Minibinder design against a DUF4174 domain-containing protein from Kordia

Target sequence: MRITLFIISIIYCLNINAQDLKKHRWEHRILIVKMPSVNSKEAQAQLKEINMSQEGMIERKLVLYTIIEDDFIFMNYENCQLNNKGKVSKKIKKILNSKDDFEILLIGLDGGIKLQQNTVLTKKALFNKIDAMPMRSNELRRKQQKN

Starting binder sequence: SDKRQKALEALKRAAAEIEKMAKDGSPDSAYDDIAKLLEAYRKEFGPDDPEIGNIINDLMFMLQLIALEARNQ

Co-folded model of the target and the binder:
Amino acid sequence: MRITLFIISIIYCLNINAQDLKKHRWEHRILIVKMPSVNSKEAQAQLKEINMSQEGMIERKLVLYTIIEDDFIFMNYENCQLNNKGKVSKKIKKILNSKDDFEILLIGLDGGIKLQQNTVLTKKALFNKIDAMPMRSNELRRKQQKN
Amino acid sequence: SDKRQKALEALKRAAAEIEKMAKDGSPDSAYDDIAKLLEAYRKEFGPDDPEIGNIINDLMFMLQLIALEARNQ
């Protein structure tokens, strides 16, 4: 009974954390960039890699979360707004490695982790990773039918 | 053309100042004027000019990061 209640409580907590990201499920792929500061070498390199990428990000349904400590800044490339900040969820804190100052996380449309690394992810590698996904193939077929 | 060229030149100058703020890890006295400039150009060019929109979005995102970092210190 108590072990079952504990397991149910853990599952319930995971559902709460998943609901924090629920607005993105089946709508967006999520790129998360954890950095110690905006002027760190890895942070600057990563921001350069995704600079001037609005069209490619929109086409791939990508949104960006940049994390410094417990805070994030959110970028929706279709509707860029100021003051798009918040607190990092417990689920994301658990997934990220507390020993790494810089970290990249890619979450697919299904909410699954598709890539996690502590080195800079080039734009080419990011887009190639997404373009190999099965649901991306469906998107490309729809674009061809529209054209 | 002349309006677009002037916007691109102004955006280039804003980008240089934003780069300085990012290096310093803190906003400076130009922050509010740059934010107003970016918002004005977004309204003027909107979704009709994807290249300028792209530049503006990247710069606005950098401003938010700079402000967040300063607040956390």

All structures and effects on binding described here were computed with a prediction model and are informed estimates, not measurements.

1. With E69V, the binder was predicted to bind about as well as before. Glu69, in the binder's third helix, had lain against target loop residues Ser37 and Val38 and hydrogen-bonded to the Val38 backbone. Valine kept only the packing on Val38, so that hydrogen bond appeared dispensable. The starting design remained the parent sequence, the best so far and the basis for the next variant.

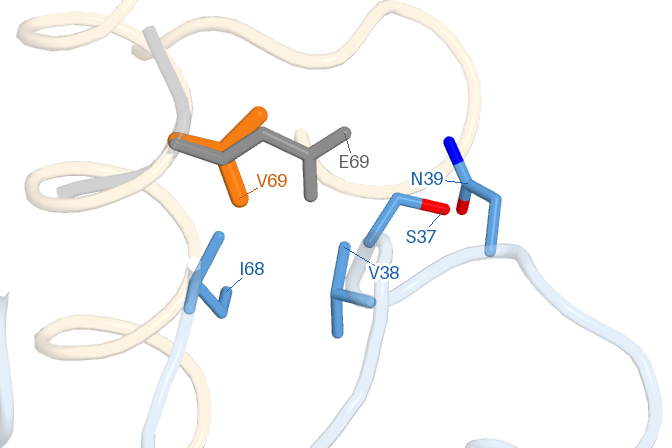
E69V beside target Ser37, Val38 and Asn39, with the old side chain in gray, the new one in orange and target residues in blue. Throughout, dashed lines are the polar contacts of just the one model drawn; the text follows the consensus of the predictions, so the two can differ.

2. When the binder took on E69M, its predicted engagement with the target was impaired. The model could not place this variant reliably, so there were no new contacts to interpret. Since valine had been tolerated, loss of the charge alone was an unlikely explanation. Glu69 stayed.

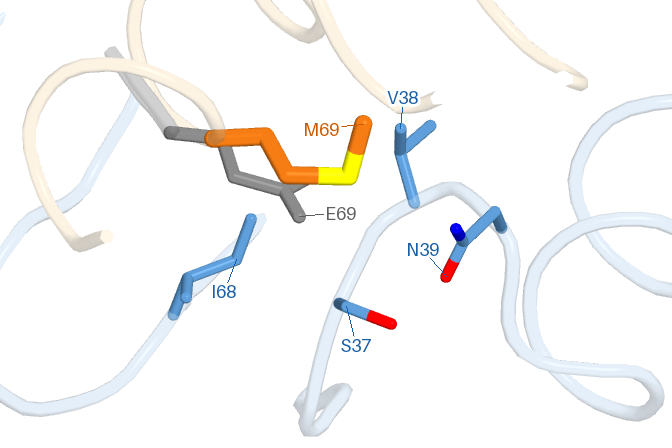
E69M with target Ser37, Val38 and Asn39.

3. In silico, the F61N variant's affinity declined relative to the parent sequence. Phe61, in the middle of the binder's third helix, had rested on target strand residues Leu64, Thr66, Ile73 and Met75. No dependable complex emerged with asparagine, plausibly because a small polar amide is a poor partner for that largely hydrophobic surface. The replacement was dropped.

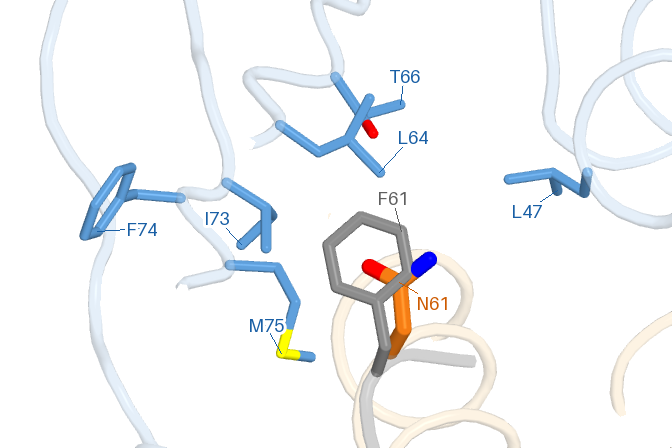
F61N with target Leu64, Thr66, Ile73 and Met75.

4. Predicted binding after N54L was reduced. Asn54, earlier in the same binder helix, had packed against target Met52 and Gln54 and hydrogen-bonded to the Gln54 backbone. A leucine side chain cannot make that bond, but the variant's docking was too uncertain to establish this as the cause. Asparagine was retained.

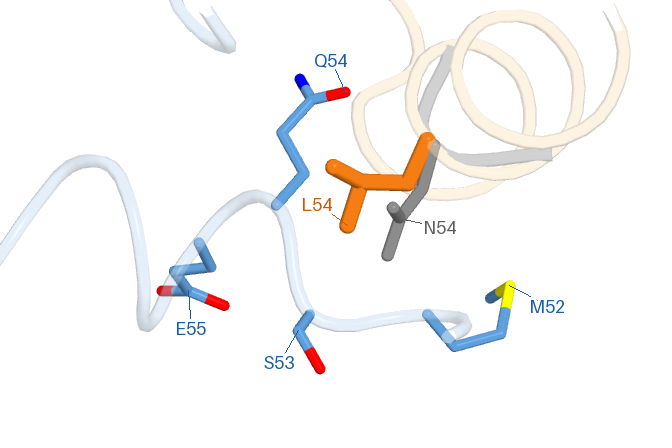
N54L, with the variant laid onto the earlier design's pose, beside target Met52, Ser53, Gln54 and Glu55.

5. As for N72K, the binder ended up binding better in the model. Asn72, at the end of the binder's third helix, had offered a hydrogen bond to target Asp71. Lysine formed salt bridges with both Glu69 and Asp71 of the target and also lay against its Ile68. A long, positively charged side chain seemed well matched to this acidic patch, and the variant became the parent sequence.

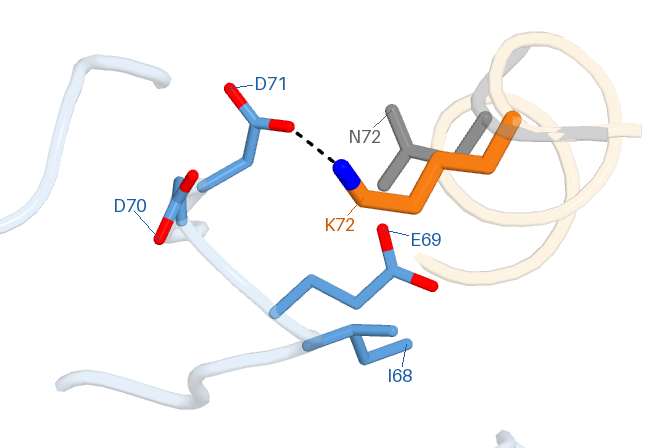
N72K with target Ile68, Glu69, Asp70 and Asp71.

6. Once the binder carried F61L, its predicted engagement was greatly enhanced. The phenylalanine had touched target Leu64, Ile73 and Met75, whereas leucine kept only Met75. Binder Met62 shifted from target Leu47 to Val38, and binder Ala22 gained a backbone hydrogen bond to target Asn39. These contacts did not readily explain so large a gain; perhaps a smaller but still hydrophobic side chain let the helix seat more comfortably. Leu61 was carried forward.

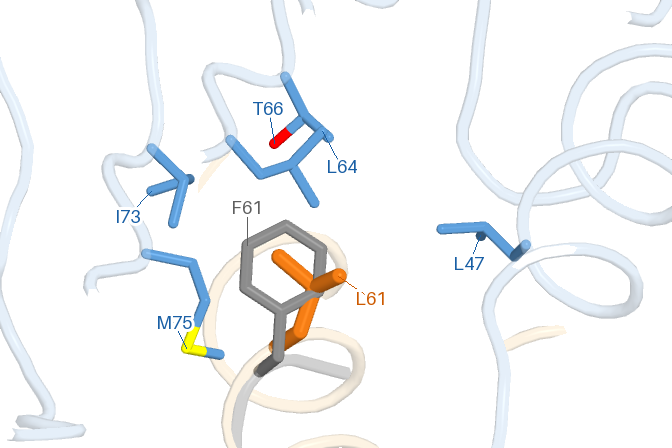
F61L with target Leu47, Leu64, Thr66, Ile73 and Met75.

7. The computed affinity of the L61Y/L68I/E69L variant fell far below that of the parent sequence. Binder Tyr61 reached target Leu47, Ile50, Leu64, Thr66, Ile73 and Met75 and hydrogen-bonded to Thr66. Isoleucine at binder position 68 kept its predecessor's contacts and added target Ile68, while leucine at 69 gave up the hydrogen bond to the target's Val38 backbone. Returning an aromatic ring to position 61 may have been costly despite its wider contacts, but the three replacements could not be separated. None was kept.

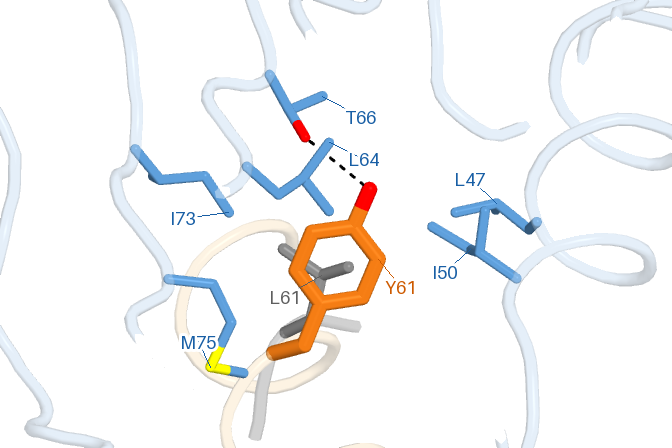
L61Y with target Leu47, Ile50, Leu64, Thr66, Ile73 and Met75.

8. Binding after N54R was, by the model's estimate, essentially unchanged. Arginine made a salt bridge with target Glu55 and still packed against and hydrogen-bonded to Gln54. It lost the asparagine's contacts with target Met52 and Ser53, and binder Ile55 and Asp58 also let go of Met52. The gains and losses may have cancelled, and the parent sequence stood.

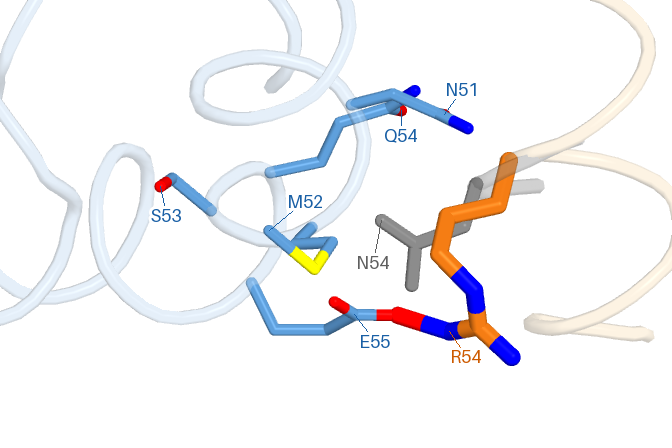
N54R with target Met52, Ser53, Gln54 and Glu55.

9. With L68I alone, the binder was expected to bind about as well as before. Like the leucine, isoleucine sat on target Asp71 and Ile73, and it also touched the target's Ile68. Either aliphatic shape apparently fitted, which pointed to the other replacements, or the combination, as the trouble in variant 7. Binder Leu68 was kept.

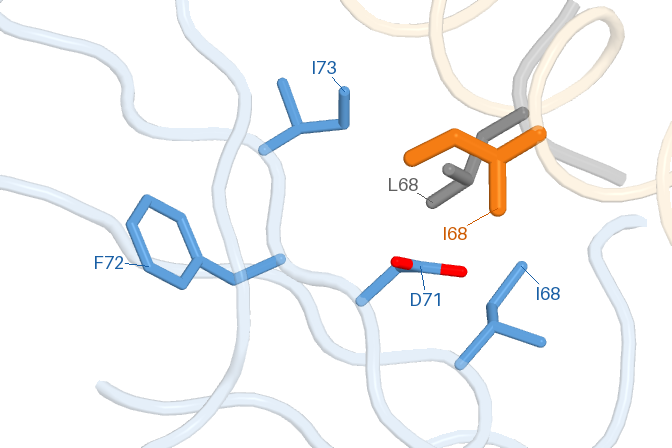
L68I with target Ile68, Asp71 and Ile73.

10. When the binder took on G53S, its predicted engagement was preserved. Glycine and serine alike only grazed target Gln54 from this spot in the binder's third helix. The neighboring binder Asn54 rearranged its hydrogen bonds, and binder Asn57 picked up target Tyr77, to no evident benefit. The replacement was not adopted.

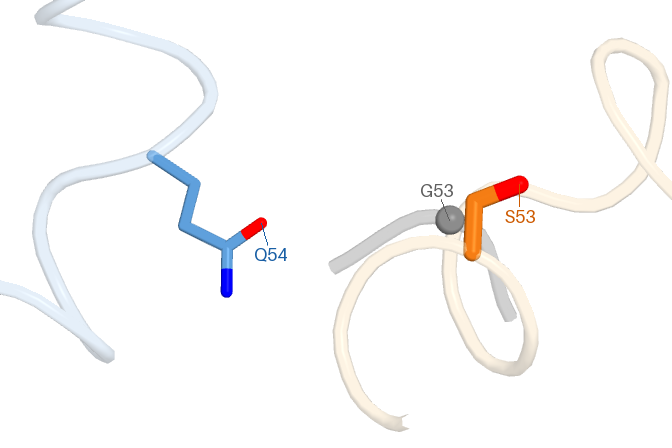
G53S with target Gln54.

11. In silico, the K23R variant's affinity was on par with that of the parent sequence. Lys23, in the binder's first helix, had made a backbone hydrogen bond to target Asn39, while arginine scarcely reached that residue. This peripheral contact seemed to matter little, and lysine stayed.

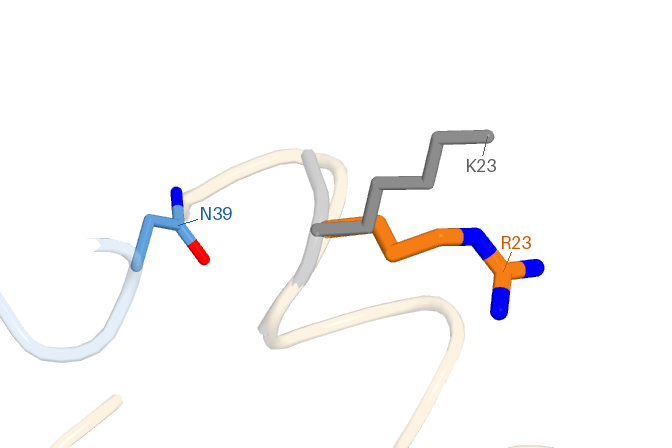
K23R with target Asn39.

12. Predicted binding after R42Q/N54R/Q64P was improved. Gln42, in the binder's second helix, preserved the arginine's hydrogen bond to the backbone of target Cys80, and binder Arg54 again paired with target Glu55. Binder Pro64 kept the packing on target Ile73 and Leu82 but lost the glutamine's hydrogen bonds to the backbone of Gln81, Asn83 and Asn84. Nearby, binder Leu61 and Met62 regained target Leu64 and Leu47, respectively. Proline usually strains a helix, but here it may have accompanied a better hydrophobic fit. N54R had been neutral alone, and no single replacement could be credited. All three entered the parent sequence.

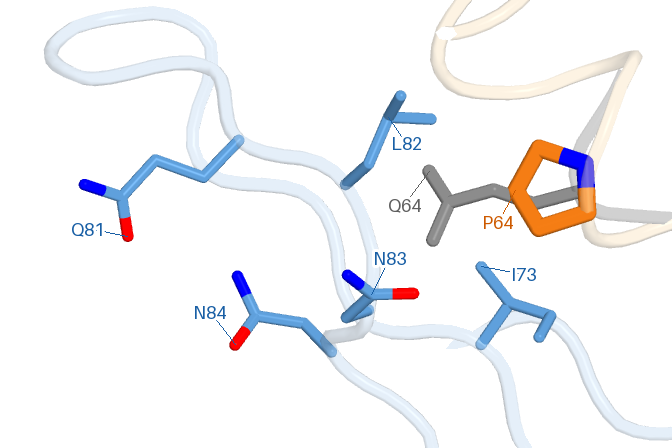
Q64P with target Ile73, Gln81, Leu82, Asn83 and Asn84.

13. As for R71E, modelled binding ended up much the same. Arg71, near the binder's C-terminus, had sat close to the like-charged target Lys85, and glutamate turned that pairing into a salt bridge. An ion pair at the edge of an interface may be worth little when water competes for both partners. Arg71 remained.

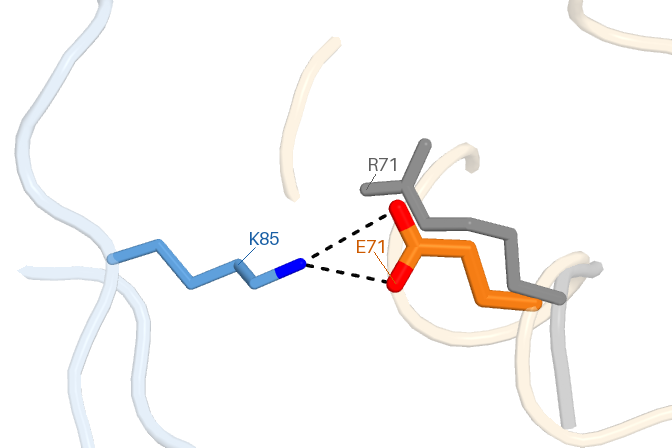
R71E with target Lys85.

14. With N57V in the binder, predicted engagement was severely impaired. Asn57, in the binder's third helix, had hydrogen-bonded to target Gln54 while nestling against Tyr77 and Cys80. Valine touched all three but could not make the bond, and binder Gln42 lost its own bond to the target's Cys80 backbone. The site seemed to need a polar group as well as a fit, and the variant was discarded.

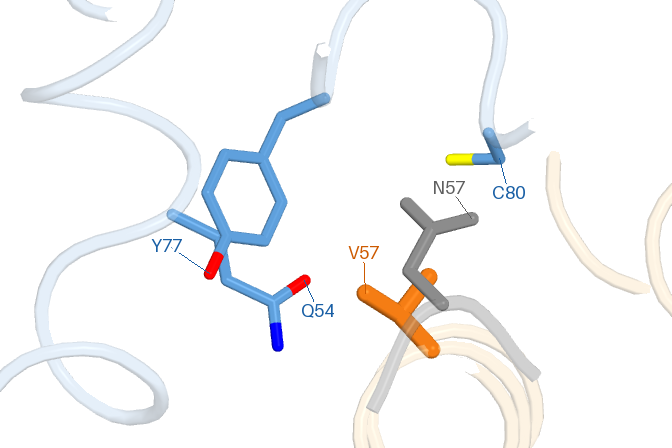
N57V with target Gln54, Tyr77 and Cys80.

15. The R54L variant's computed affinity matched that of the parent sequence. Leucine gave up the salt bridge to target Glu55 but kept the packing and the backbone hydrogen bond to target Gln54, so the charge pair looked optional. Leucine here had hurt the starting design, which suggested that its effect depended on the rest of the binder. Arg54 was retained.

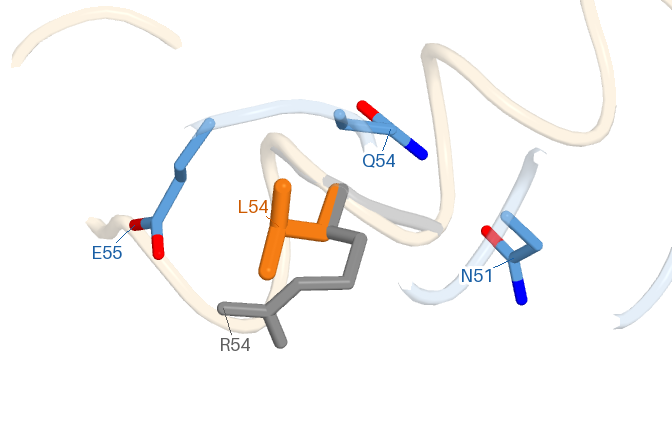
R54L with target Asn51, Gln54 and Glu55.

16. Binding after L68F was predicted to be sharply reduced. Binder Leu68 had rested on target Asp71 and Ile73, but phenylalanine found no stable partner and the binder moved to a different pose. Binder Leu65 lost target Thr66 and Ile68, and binder Gln42 lost target Cys80. A site that accepted leucine or isoleucine was probably too tight for the ring. Leucine stayed.

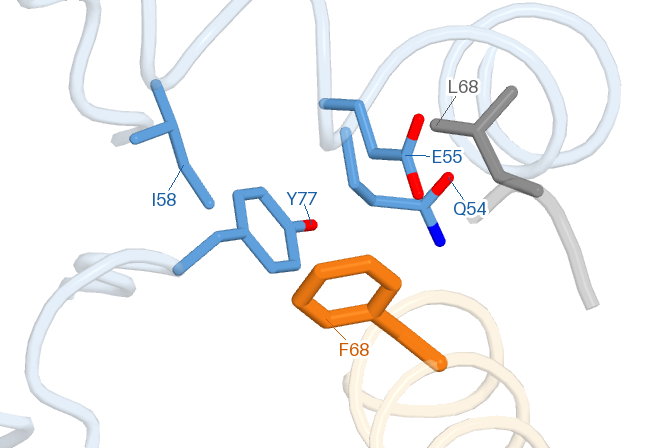
L68F, with the old binder laid onto the new pose, shown with target Gln54, Glu55, Ile58 and Tyr77.

17. With R54S/E69D/R71P, the binder was predicted to bind far worse. Binder Ser54 kept only the backbone hydrogen bond to target Gln54. Binder Asp69 still bonded to the target's Val38 backbone but no longer to Ser37, and Pro71 made no lasting contact. Binder Lys72 lost target Ile68 and its salt bridge to target Glu69. Proline may have distorted the end of the helix that presented this lysine, though no replacement was tested alone. All were dropped.

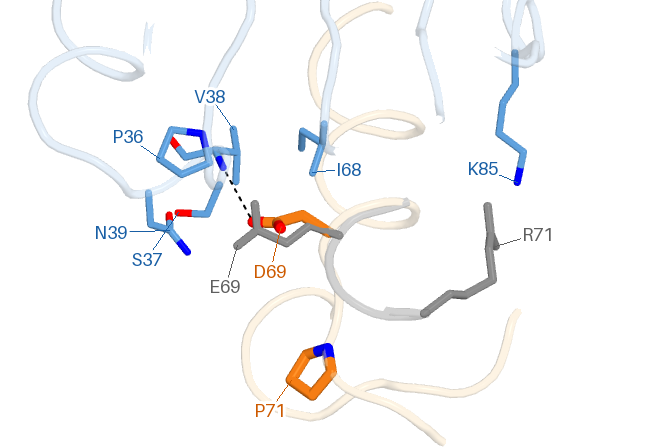
E69D and R71P with target Ser37, Val38, Ile68 and Lys85.

18. When the binder took on N57D, its predicted engagement was badly impaired, and no trustworthy bound arrangement was found. Aspartate has nearly the shape of asparagine, but it cannot donate a side-chain hydrogen bond and would bring a charge up against target Gln54, Tyr77 and Cys80. Together with the valine result, this suggested a need for the neutral amide. Binder Asn57 was kept.

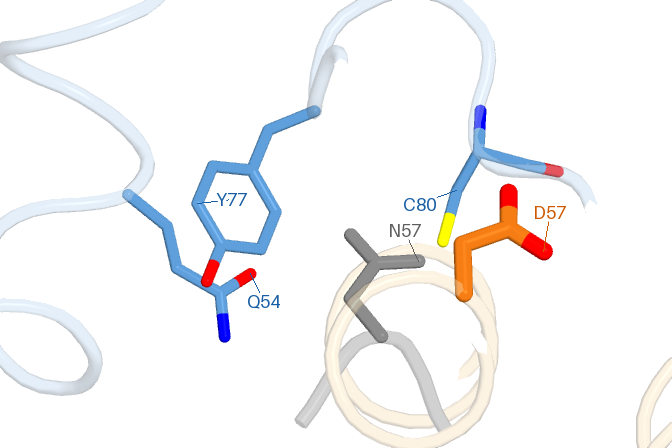
N57D, with the variant laid onto the earlier design's pose, beside target Gln54, Tyr77 and Cys80.

The best design overall was variant 12, which carried R42Q/N54R/F61L/Q64P/N72K. It had a confidently modelled interface and was predicted to bind far better than the starting binder.

Final binder sequence: SDKRQKALEALKRAAAEIEKMAKDGSPDSAYDDIAKLLEAYQKEFGPDDPEIGRIINDLMLMLPLIALEARKQ

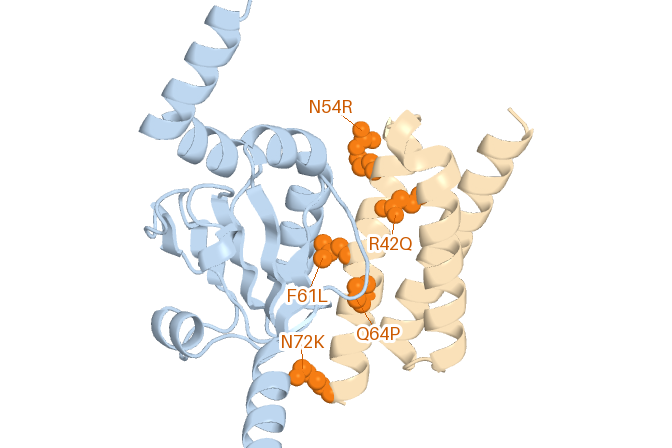
The whole final complex, with the target in pale blue, the binder in pale orange and side chains that differ from the start as orange spheres.

For this target, the predictions favored a helix presenting moderately sized hydrophobic side chains between two polar anchors. At binder position 61, facing target Leu64 and Met75, leucine was preferred to phenylalanine, and asparagine did poorly. Position 68, on target Ile73, took leucine or isoleucine. Binder Met60, Met62 and Leu65 completed the hydrophobic face, although they were never varied. One anchor was binder Asn57, whose neutral amide met target Gln54; the other was binder Lys72, paired with target Glu69 and Asp71.

Binder Gln42 and Pro64 were favored only as part of a set with Arg54. Positions 23, 53 and 71, and 54 in the improved binder, each tolerated a replacement, and new salt bridges from 54 or 71 brought no clear predicted gain alone. Position 69 accepted glutamate or valine but not methionine. The predictions argued for avoiding aromatic bulk at 61 and 68 and valine or aspartate at 57, and more tentatively, changes that pulled Lys72 away from its acidic partners.